The target is a DUF922 domain-containing protein from Novosphingobium, possibly a single domain of it.

Target sequence: MAGRAALPPEQDDRVTFVYYDVAGRDAEAIRAAMDRLRPIDPADGQPYDALTSWRIDWRWDGNGRGQCDLGTTRVIFSATITFPRLDPAGVPPTVLAEWNRFVRGLREHELQHVRHAMERLPEIDRAVRTATCETANARGEAVLERIRARDRAFDAETRHGLASGVRFPG

Starting nanobody, numbered sequentially along the chain like the target: QVQLQESGGGLVQPGGSLRLSCIASGRTISTYDMGWFRQVPGKERTFVSGIRGSGDSAYYVNSVKGRFTISRDRAKNTVYLQMNSLKPEDTAVYYCAAFLGSRVPAYWGQGTQVTVSS

Co-folded model of the target and the binder:
């Protein structure tokens, strides 16, 4: 228990990387492979070079008399980052250097989605624990909506980041 | 927990219309991103339409743009899919989904069959 809250998201076992494999001997071939294989966001139906999915839920137990026991609240979090992986075989050094710069920036942008959600899990916990049985879900949902709103704002910023520097080739 | 129930499917001729409903119980879904997906036998579910929990921005797969409209009624805890100018390729089981977080459906309905036959 102790110390887990200090781990960065890339070392948290609730965060999983899932890779799609791309290959190519030049930037154009690699870009074409990415365009063919990259994930579709299930919320808007559009393709992206990387995709962070996360969910937050909360639960509590009953008190044995059919009433809620908010003191038993537990917040459940998971995230999946779908991310490109390049086979380096036969890739010219300059293209590989460009790829490595791109994925470094892309990885940091995706991990920031996870950080924004993870840092507010205690706020959900407090909101639910300090509510009544009738208001607990509404209190948790209010925090969750603020997390989703920040995530959507960062998605807009992320697209600008991709347009201004986190792009391949580019 | 959230339970979702679709209704409004059926058999319709090409060019016809249907309105699908997705009623939620257990928790209010007024702030959730919601989506409609469809599945034909032997294939995976595919995105049809989505609606944001705030601002009600709507999204559509290209093949349904201009024909389908997603909407919600927050007071009734319900999401709708108005399906106009239906085509045989729209034949599928239609599923409603709710997103608890970002980009991952957390709850699914049981589905409602839409059949468009000439």
């Amino acid at each position: 228990m102790a110390g887990r809250a200090a781990l960065p998201p890339e070392q948290d076992d609730r965060v999983t990387f899932v890779y799609y494999d791309v290959a190519g001997r030049d930037a154009e071939a690699i870009r074409a492979a990415m365009d063919r294989l990259r994930p579709i966001d299930p919320a808007d139906g559009q393709p992206y070079d990387a995709l962070t999915s996360w969910r937050i839920d909360w639960r509590w137990d009953g008190n044995g008399r059919g009433q809620c026991d908010l003191g038993t609240t537990r917040v459940i979090f998971s995230a999946t980052i779908t991310f490109p992986r390049l086979d380096p075989a036969g890739v010219p050094p300059t293209v590989l250097a460009e790829w490595n710069r791109f994925v470094r920036g892309l990885r940091e942008h995706e991990l920031q989605h996870v950080r924004h959600a993870m840092e507010r899990l205690p706020e959900i916990d407090r909101a639910v624990r300090t509510a009544t049985c009738e208001t607990a879900n509404a209190r948790g949902e209010a925090v969750l909506e603020r997390i989703r709103a920040r995530d959507r704002a960062f998605d807009a910023e992320t697209r600008h980041g991709l347009a201004s520097g986190v792009r391949f080739p580019g | 927990q959230v339970q979702l129930q679709e209704s409004g499917g059926g058999l319709v001729q090409p060019g016809g219309s249907l309105r699908l409903s997705c009623i939620a119980s257990g928790r209010t879904i007024s702030t959730y991103d919601m989506g409609w997906f469809r599945q034909v036998p032997g294939k995976e579910r595919t995105f049809v339409s989505g609606i944001r929990g705030s601002g009600d921005s709507a999204y559509y797969v290209n093949s349904v743009k201009g024909r389908f409209t997603i909407s919600r009624d927050r007071a009734k805890n319900t999401v709708y899919l108005q399906m106009n100018s239906l085509k045989p390729e729209d034949t599928a089981v239609y599923y409603c989904a709710a997103f608890l977080g970002s980009r991952v459906p957390a709850y699914w309905g049981q589905g409602t069959q839409v059949t468009v036959s000439s």

Every structure described here, and every gain, loss or lack of effect, is a computed estimate rather than a measurement.

What happens with p.Val104Ser in the nanobody's CDR3, where valine lies against the target's strand residues Ser53, Trp54 and Arg55? The mutant is predicted to bind more weakly than the starting design, which remains the incumbent. The model cannot place it reliably, so its contacts are unknown, but a small polar serine probably covers the strand less well than valine.

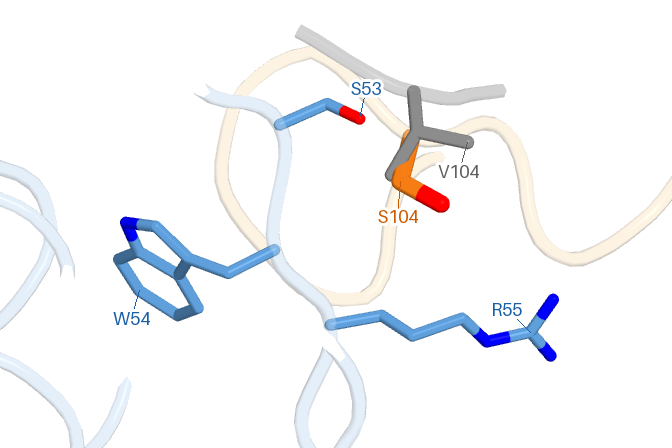
Position 104 in p.Val104Ser beside target Ser53, Trp54 and Arg55, with the old side chain gray, the new one orange and the target's residues blue. The close-ups each come from a single predicted structure, whose polar contacts are dashed; some don't hold up in repeat predictions, and the text doesn't count them.

How does p.Gly50Ile fare in CDR2, where glycine only grazes the target's loop residue Ala43? It underperforms the incumbent in silico. Isoleucine finds no lasting partner, and although CDR3 gains hydrogen bonds, the salt bridge from binder Arg27 to target Glu141 disappears, along with some packing. The branched hydrophobic side chain may shift the nanobody without adding a contact of its own.

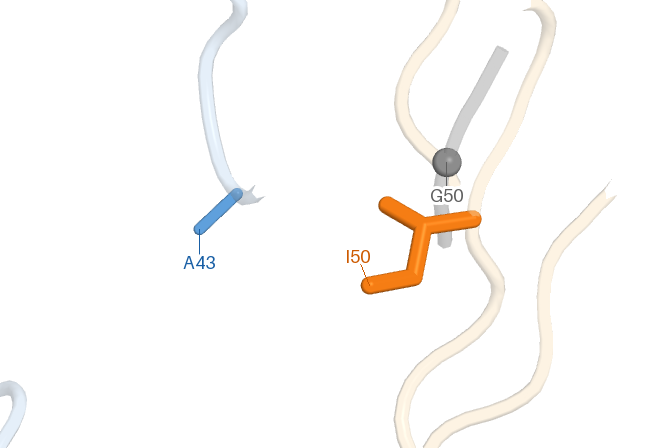
The p.Gly50Ile substitution near target Ala43.

What does reversing a charge with p.Asp33Arg do, given that this CDR1 aspartate forms a salt bridge with the target's helical Arg152? The mutant scores far below the incumbent. No dependable pose emerges, though repulsion between the two arginines is a plausible cause.

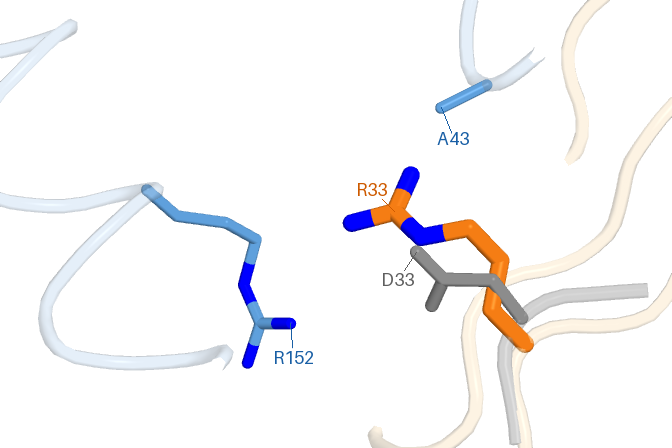
The p.Asp33Arg substitution with target Ala43 and Arg152.

What about p.Arg27Trp together with p.Gly101Gln? In CDR1, Arg27 pairs with target Asp57 and Glu141 and touches Asn137, while Gly101 in CDR3 brushes target Trp54, Arg55 and Arg148. The combination is expected to hurt. Its placement is uncertain, and either the loss of charge pairing or crowding at the former glycine could be responsible.

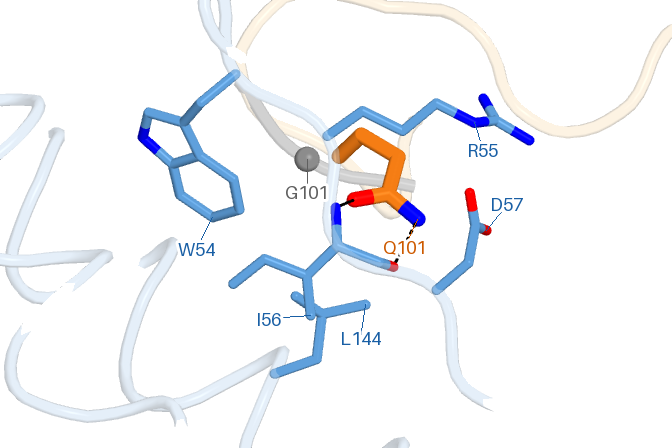
The p.Gly101Gln substitution beside target Trp54, Arg55, Ile56, Asp57 and Leu144.

How does CDR3 respond to p.Pro105Ser with p.Tyr107Phe, when the proline rests on target Pro42 and the tyrosine just reaches target Asp57? By the model, this mutant is much less likely to bind, and its pose is unresolved. Serine may loosen a loop that proline held in shape, but the missing tyrosine hydroxyl could also matter.

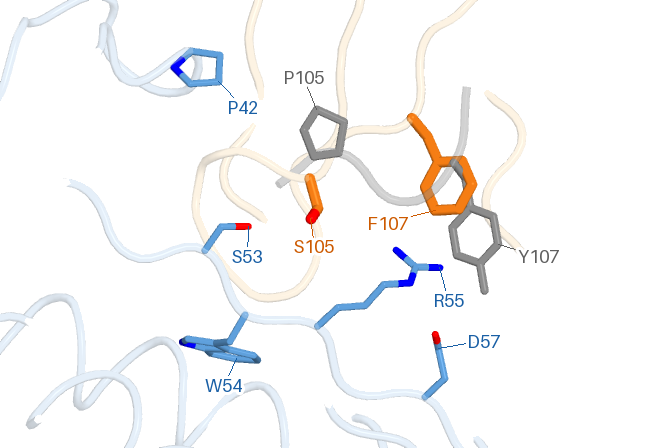
The p.Pro105Ser and p.Tyr107Phe substitutions with target Pro42, Ser53, Trp54, Arg55 and Asp57.

What does p.Gly50Asn make of the glycine's faint contact with target Ala43? This mutant outperforms the incumbent in silico and takes its place. Asparagine settles against Ala43, although binder Thr31 leaves target Glu145 and binder Leu100 loses a backbone hydrogen bond to target Arg148. A modest polar side chain seems to fit beside this loop in a way that isoleucine does not.

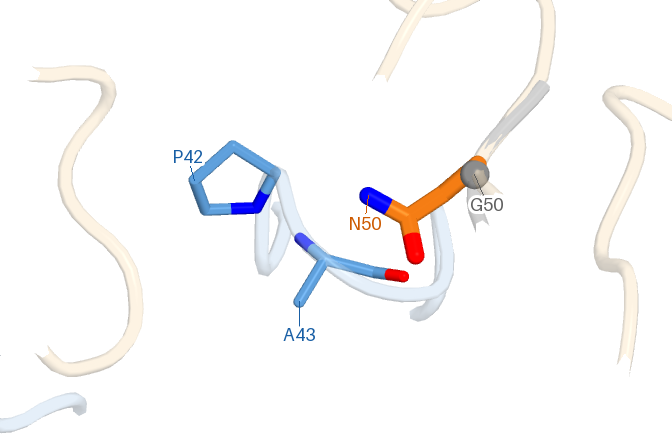
The p.Gly50Asn substitution next to target Pro42 and Ala43.

Where does p.Asn50Ile with p.Phe99Ile lead, given that Asn50 touches target Ala43 and the CDR3 residue Phe99 covers both Pro42 and Ala43? Predicted binding is far weaker than the incumbent's, and no trustworthy pose is found. Isoleucine at 50 has already scored poorly, but this pair cannot reveal how much each substitution costs.

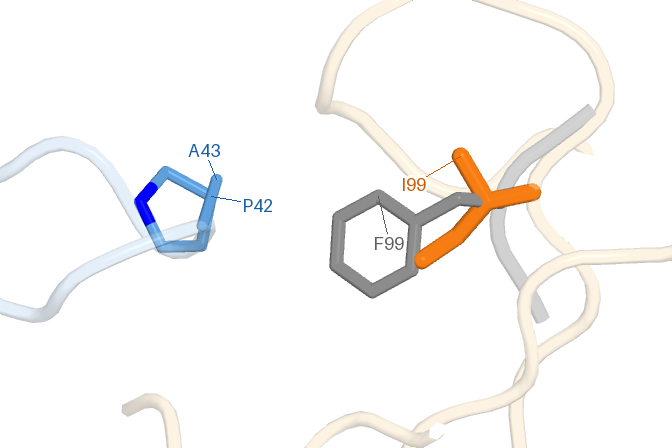
The p.Phe99Ile substitution beside target Pro42 and Ala43.

What follows from p.Leu100Gly, which removes a CDR3 side chain lying against target Asp57? The mutant scores below the incumbent. Glycine only skims target Ile56 and Leu144, while binder Arg103 gains a hydrogen bond to the backbone of target Thr52. Lost packing and a more flexible loop probably outweigh that gain.

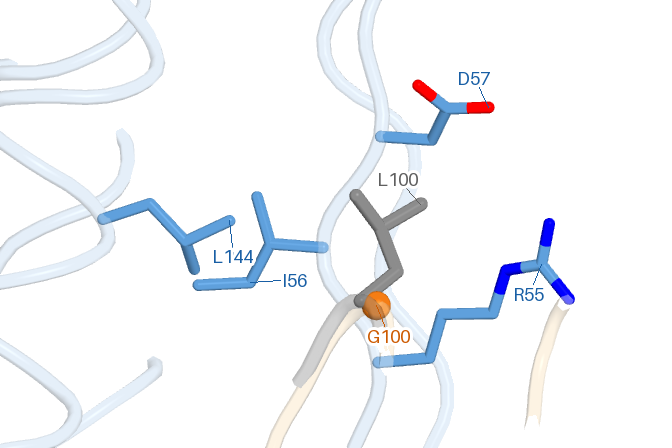
The p.Leu100Gly substitution with target Arg55, Ile56, Asp57 and Leu144.

How do p.Ser54Thr and p.Tyr59Glu play out in CDR2, where serine hydrogen bonds to target Arg152 and tyrosine leans on target Asp44? Together they are expected to hurt badly. The model settles on no clear arrangement. Glutamate may be repelled by Asp44, though threonine's extra methyl group cannot be ruled out as a cause.

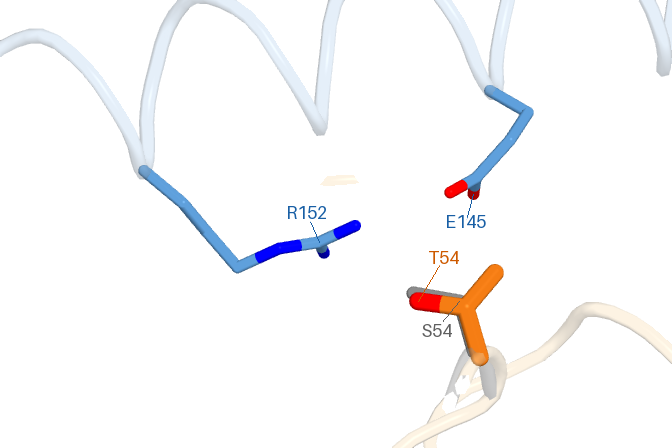
The p.Ser54Thr substitution near target Glu145 and Arg152, with the mutant laid onto the earlier design's pose.

What is the effect of p.Ser102Asn in CDR3, where serine packs against target Trp54, pairs with it backbone to backbone and hydrogen bonds to target Asp151? The mutant is predicted to bind more tightly and becomes the incumbent, carrying Asn50 with it. Asparagine keeps those interactions, adds hydrogen bonds to the backbone of target Thr52 and Trp54, and packs against Asp151. Binder Arg103 also bonds to the Thr52 backbone. The amide can both donate and accept hydrogen bonds, which likely suits this spot between strand and helix.

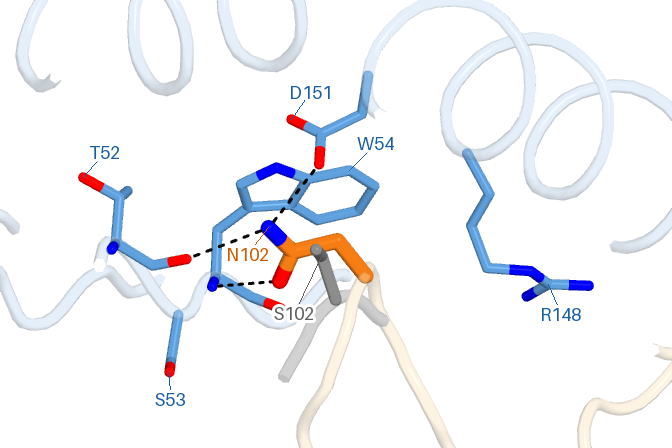
The p.Ser102Asn substitution among target Thr52, Ser53, Trp54, Arg148 and Asp151.

What comes of p.Asn50Tyr, which puts an aromatic ring where asparagine meets target Ala43? It underperforms by a wide margin in silico. Tyrosine reaches both Pro42 and Ala43, but the nanobody's framework pulls away: Phe37 loses target Pro42, and Phe47 loses target Asp44 and Gly45. The ring probably wedges the surfaces apart, so more contact at one position need not mean a better interface.

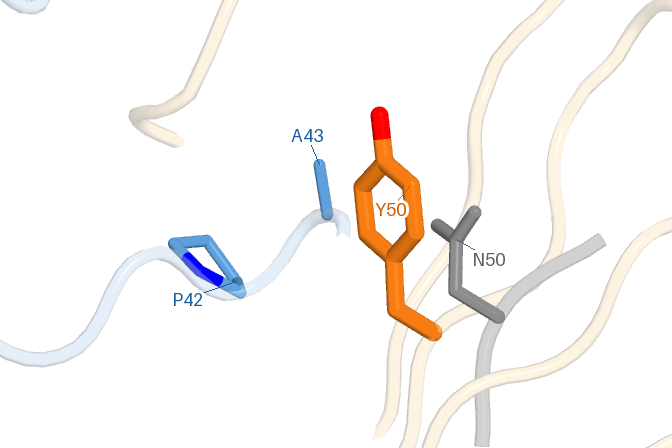
The p.Asn50Tyr substitution beside target Pro42 and Ala43.

How does p.Phe99Ile do alone, replacing the ring that covers target Pro42 and Ala43? It scores far below the incumbent. Isoleucine leaves both residues and merely grazes target Arg148. Binder Arg103 picks up Pro42, but binder Pro105 loses it and Leu100 parts from target Arg55. Branching right next to the backbone may be a poor fit for this part of CDR3.

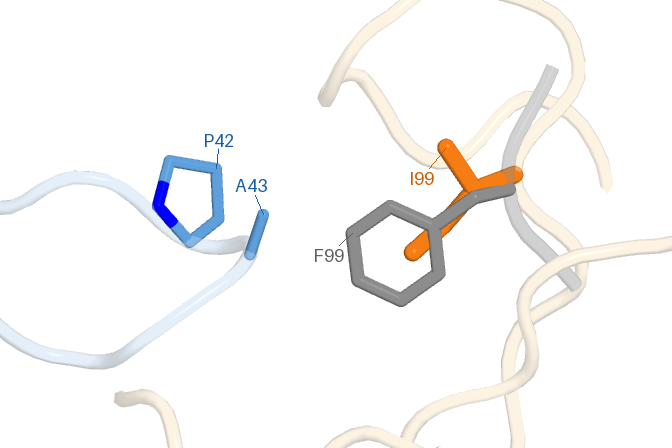
The lone p.Phe99Ile substitution with target Pro42 and Ala43.

What if p.Asn50Gly is combined with p.Val104Ser, changing the residues that now touch target Ala43 and Ser53, respectively? The model makes this mutant far less likely to bind. Glycine holds no steady contact and serine hardly reaches Ser53. Despite a few new contacts elsewhere, binder Phe47 and Tyr59 both lose target Asp44. The result agrees with the earlier single substitutions favoring Asn50 and Val104.

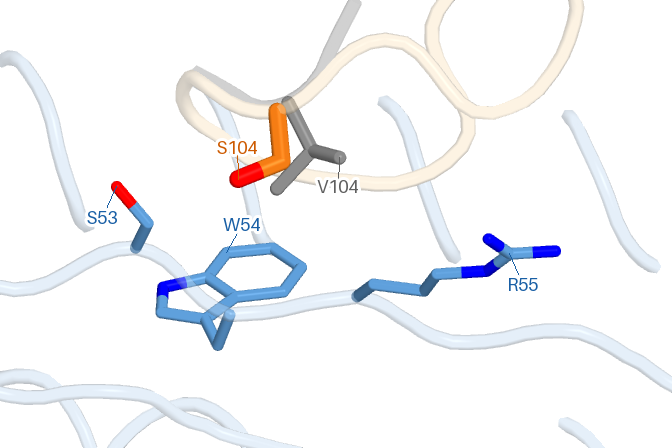
The p.Val104Ser substitution beside target Ser53, Trp54 and Arg55.

How does CDR1 take p.Arg27Ser with p.Asp33Arg? Arg27 touches target Asn137 and pairs with Glu141, while Asp33 pairs with target Arg152 but sits near the like-charged Glu145. The mutant is predicted to bind much more weakly, and cannot be positioned with confidence. Arginine at 33 is costly even alone, so the share due to serine is unknown.

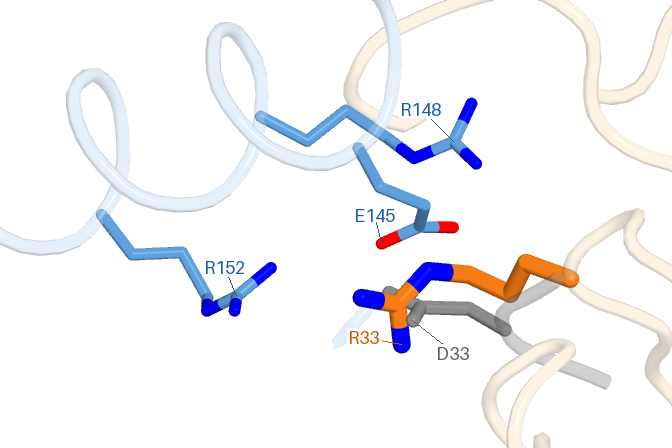
The p.Asp33Arg substitution with target Glu145, Arg148 and Arg152.

What do p.Tyr32Phe and p.Phe99Leu bring, when Tyr32 in CDR1 packs against and hydrogen bonds to target Glu141, and Phe99 covers target Pro42 and Ala43? The pair scores above the incumbent and replaces it. Phe32 has no steady contact, while Leu99 stays on Ala43. Binder Asn50 gains a hydrogen bond to the Ala43 backbone and Arg103 reaches Pro42. Binder Asp33 loses both its salt bridge and its unfavorable proximity to Glu145. Leucine, branching farther out than isoleucine, may let the target's loop sit more snugly, but neither substitution can be credited alone.

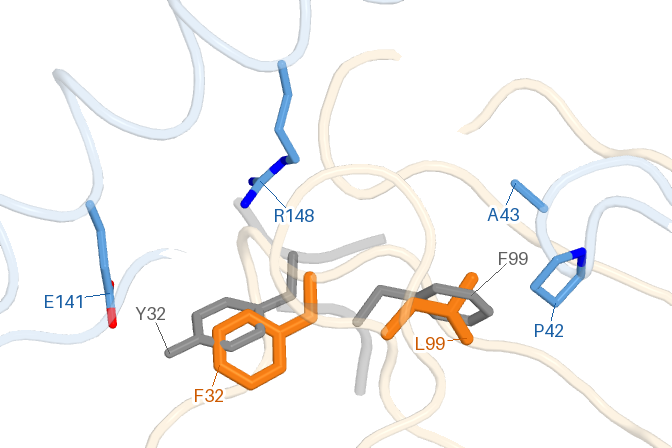
The p.Phe99Leu and p.Tyr32Phe substitutions with target Pro42, Ala43, Glu141 and Arg148.

The best design overall thus carries p.Tyr32Phe, p.Gly50Asn, p.Phe99Leu and p.Ser102Asn. It far outperforms the starting nanobody in silico, and its interface is modelled with confidence.

Final sequence: QVQLQESGGGLVQPGGSLRLSCIASGRTISTFDMGWFRQVPGKERTFVSNIRGSGDSAYYVNSVKGRFTISRDRAKNTVYLQMNSLKPEDTAVYYCAALLGNRVPAYWGQGTQVTVSS

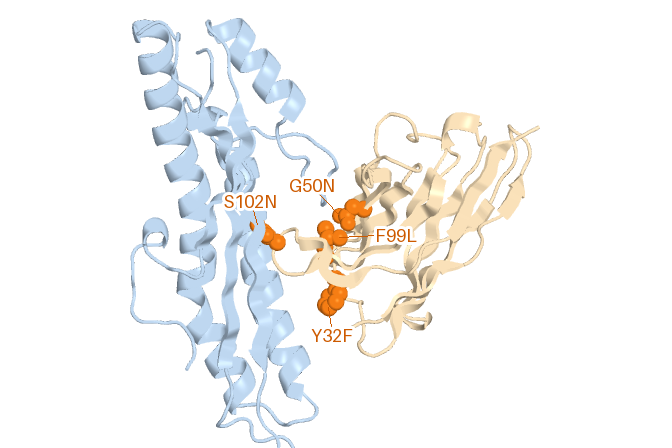
The whole final complex, with the target pale blue, the binder pale orange and the side chains that differ from the start as orange spheres.

What, then, does this target want? The predictions favor a close fit around its loop from Asp41 to Gly45, supplied by the binder's aromatic Phe37, Phe47 and Tyr59, by Pro105, and by a modest polar asparagine at 50. Position 99 accepts phenylalanine or, at least alongside Phe32, leucine. Along the target's strand from Leu51 to Trp54, they favor a hydrogen-bonding amide at binder position 102 and a hydrophobic valine at 104, with leucine preferred to glycine at 100. Binder Arg103, never varied here, supplies positive charge for target Asp41 and Asp155, while binder Arg27 and Ser54 meet the helical Glu141 and Glu145.

The predictions disfavor isoleucine or tyrosine at 50, isoleucine at 99, serine at 104 and arginine at 33, although the best design does without the Asp33 salt bridge. The substitutions at 27, 54, 59, 101, 105 and 107 appear only in pairs that score poorly, so their individual effects remain uncertain.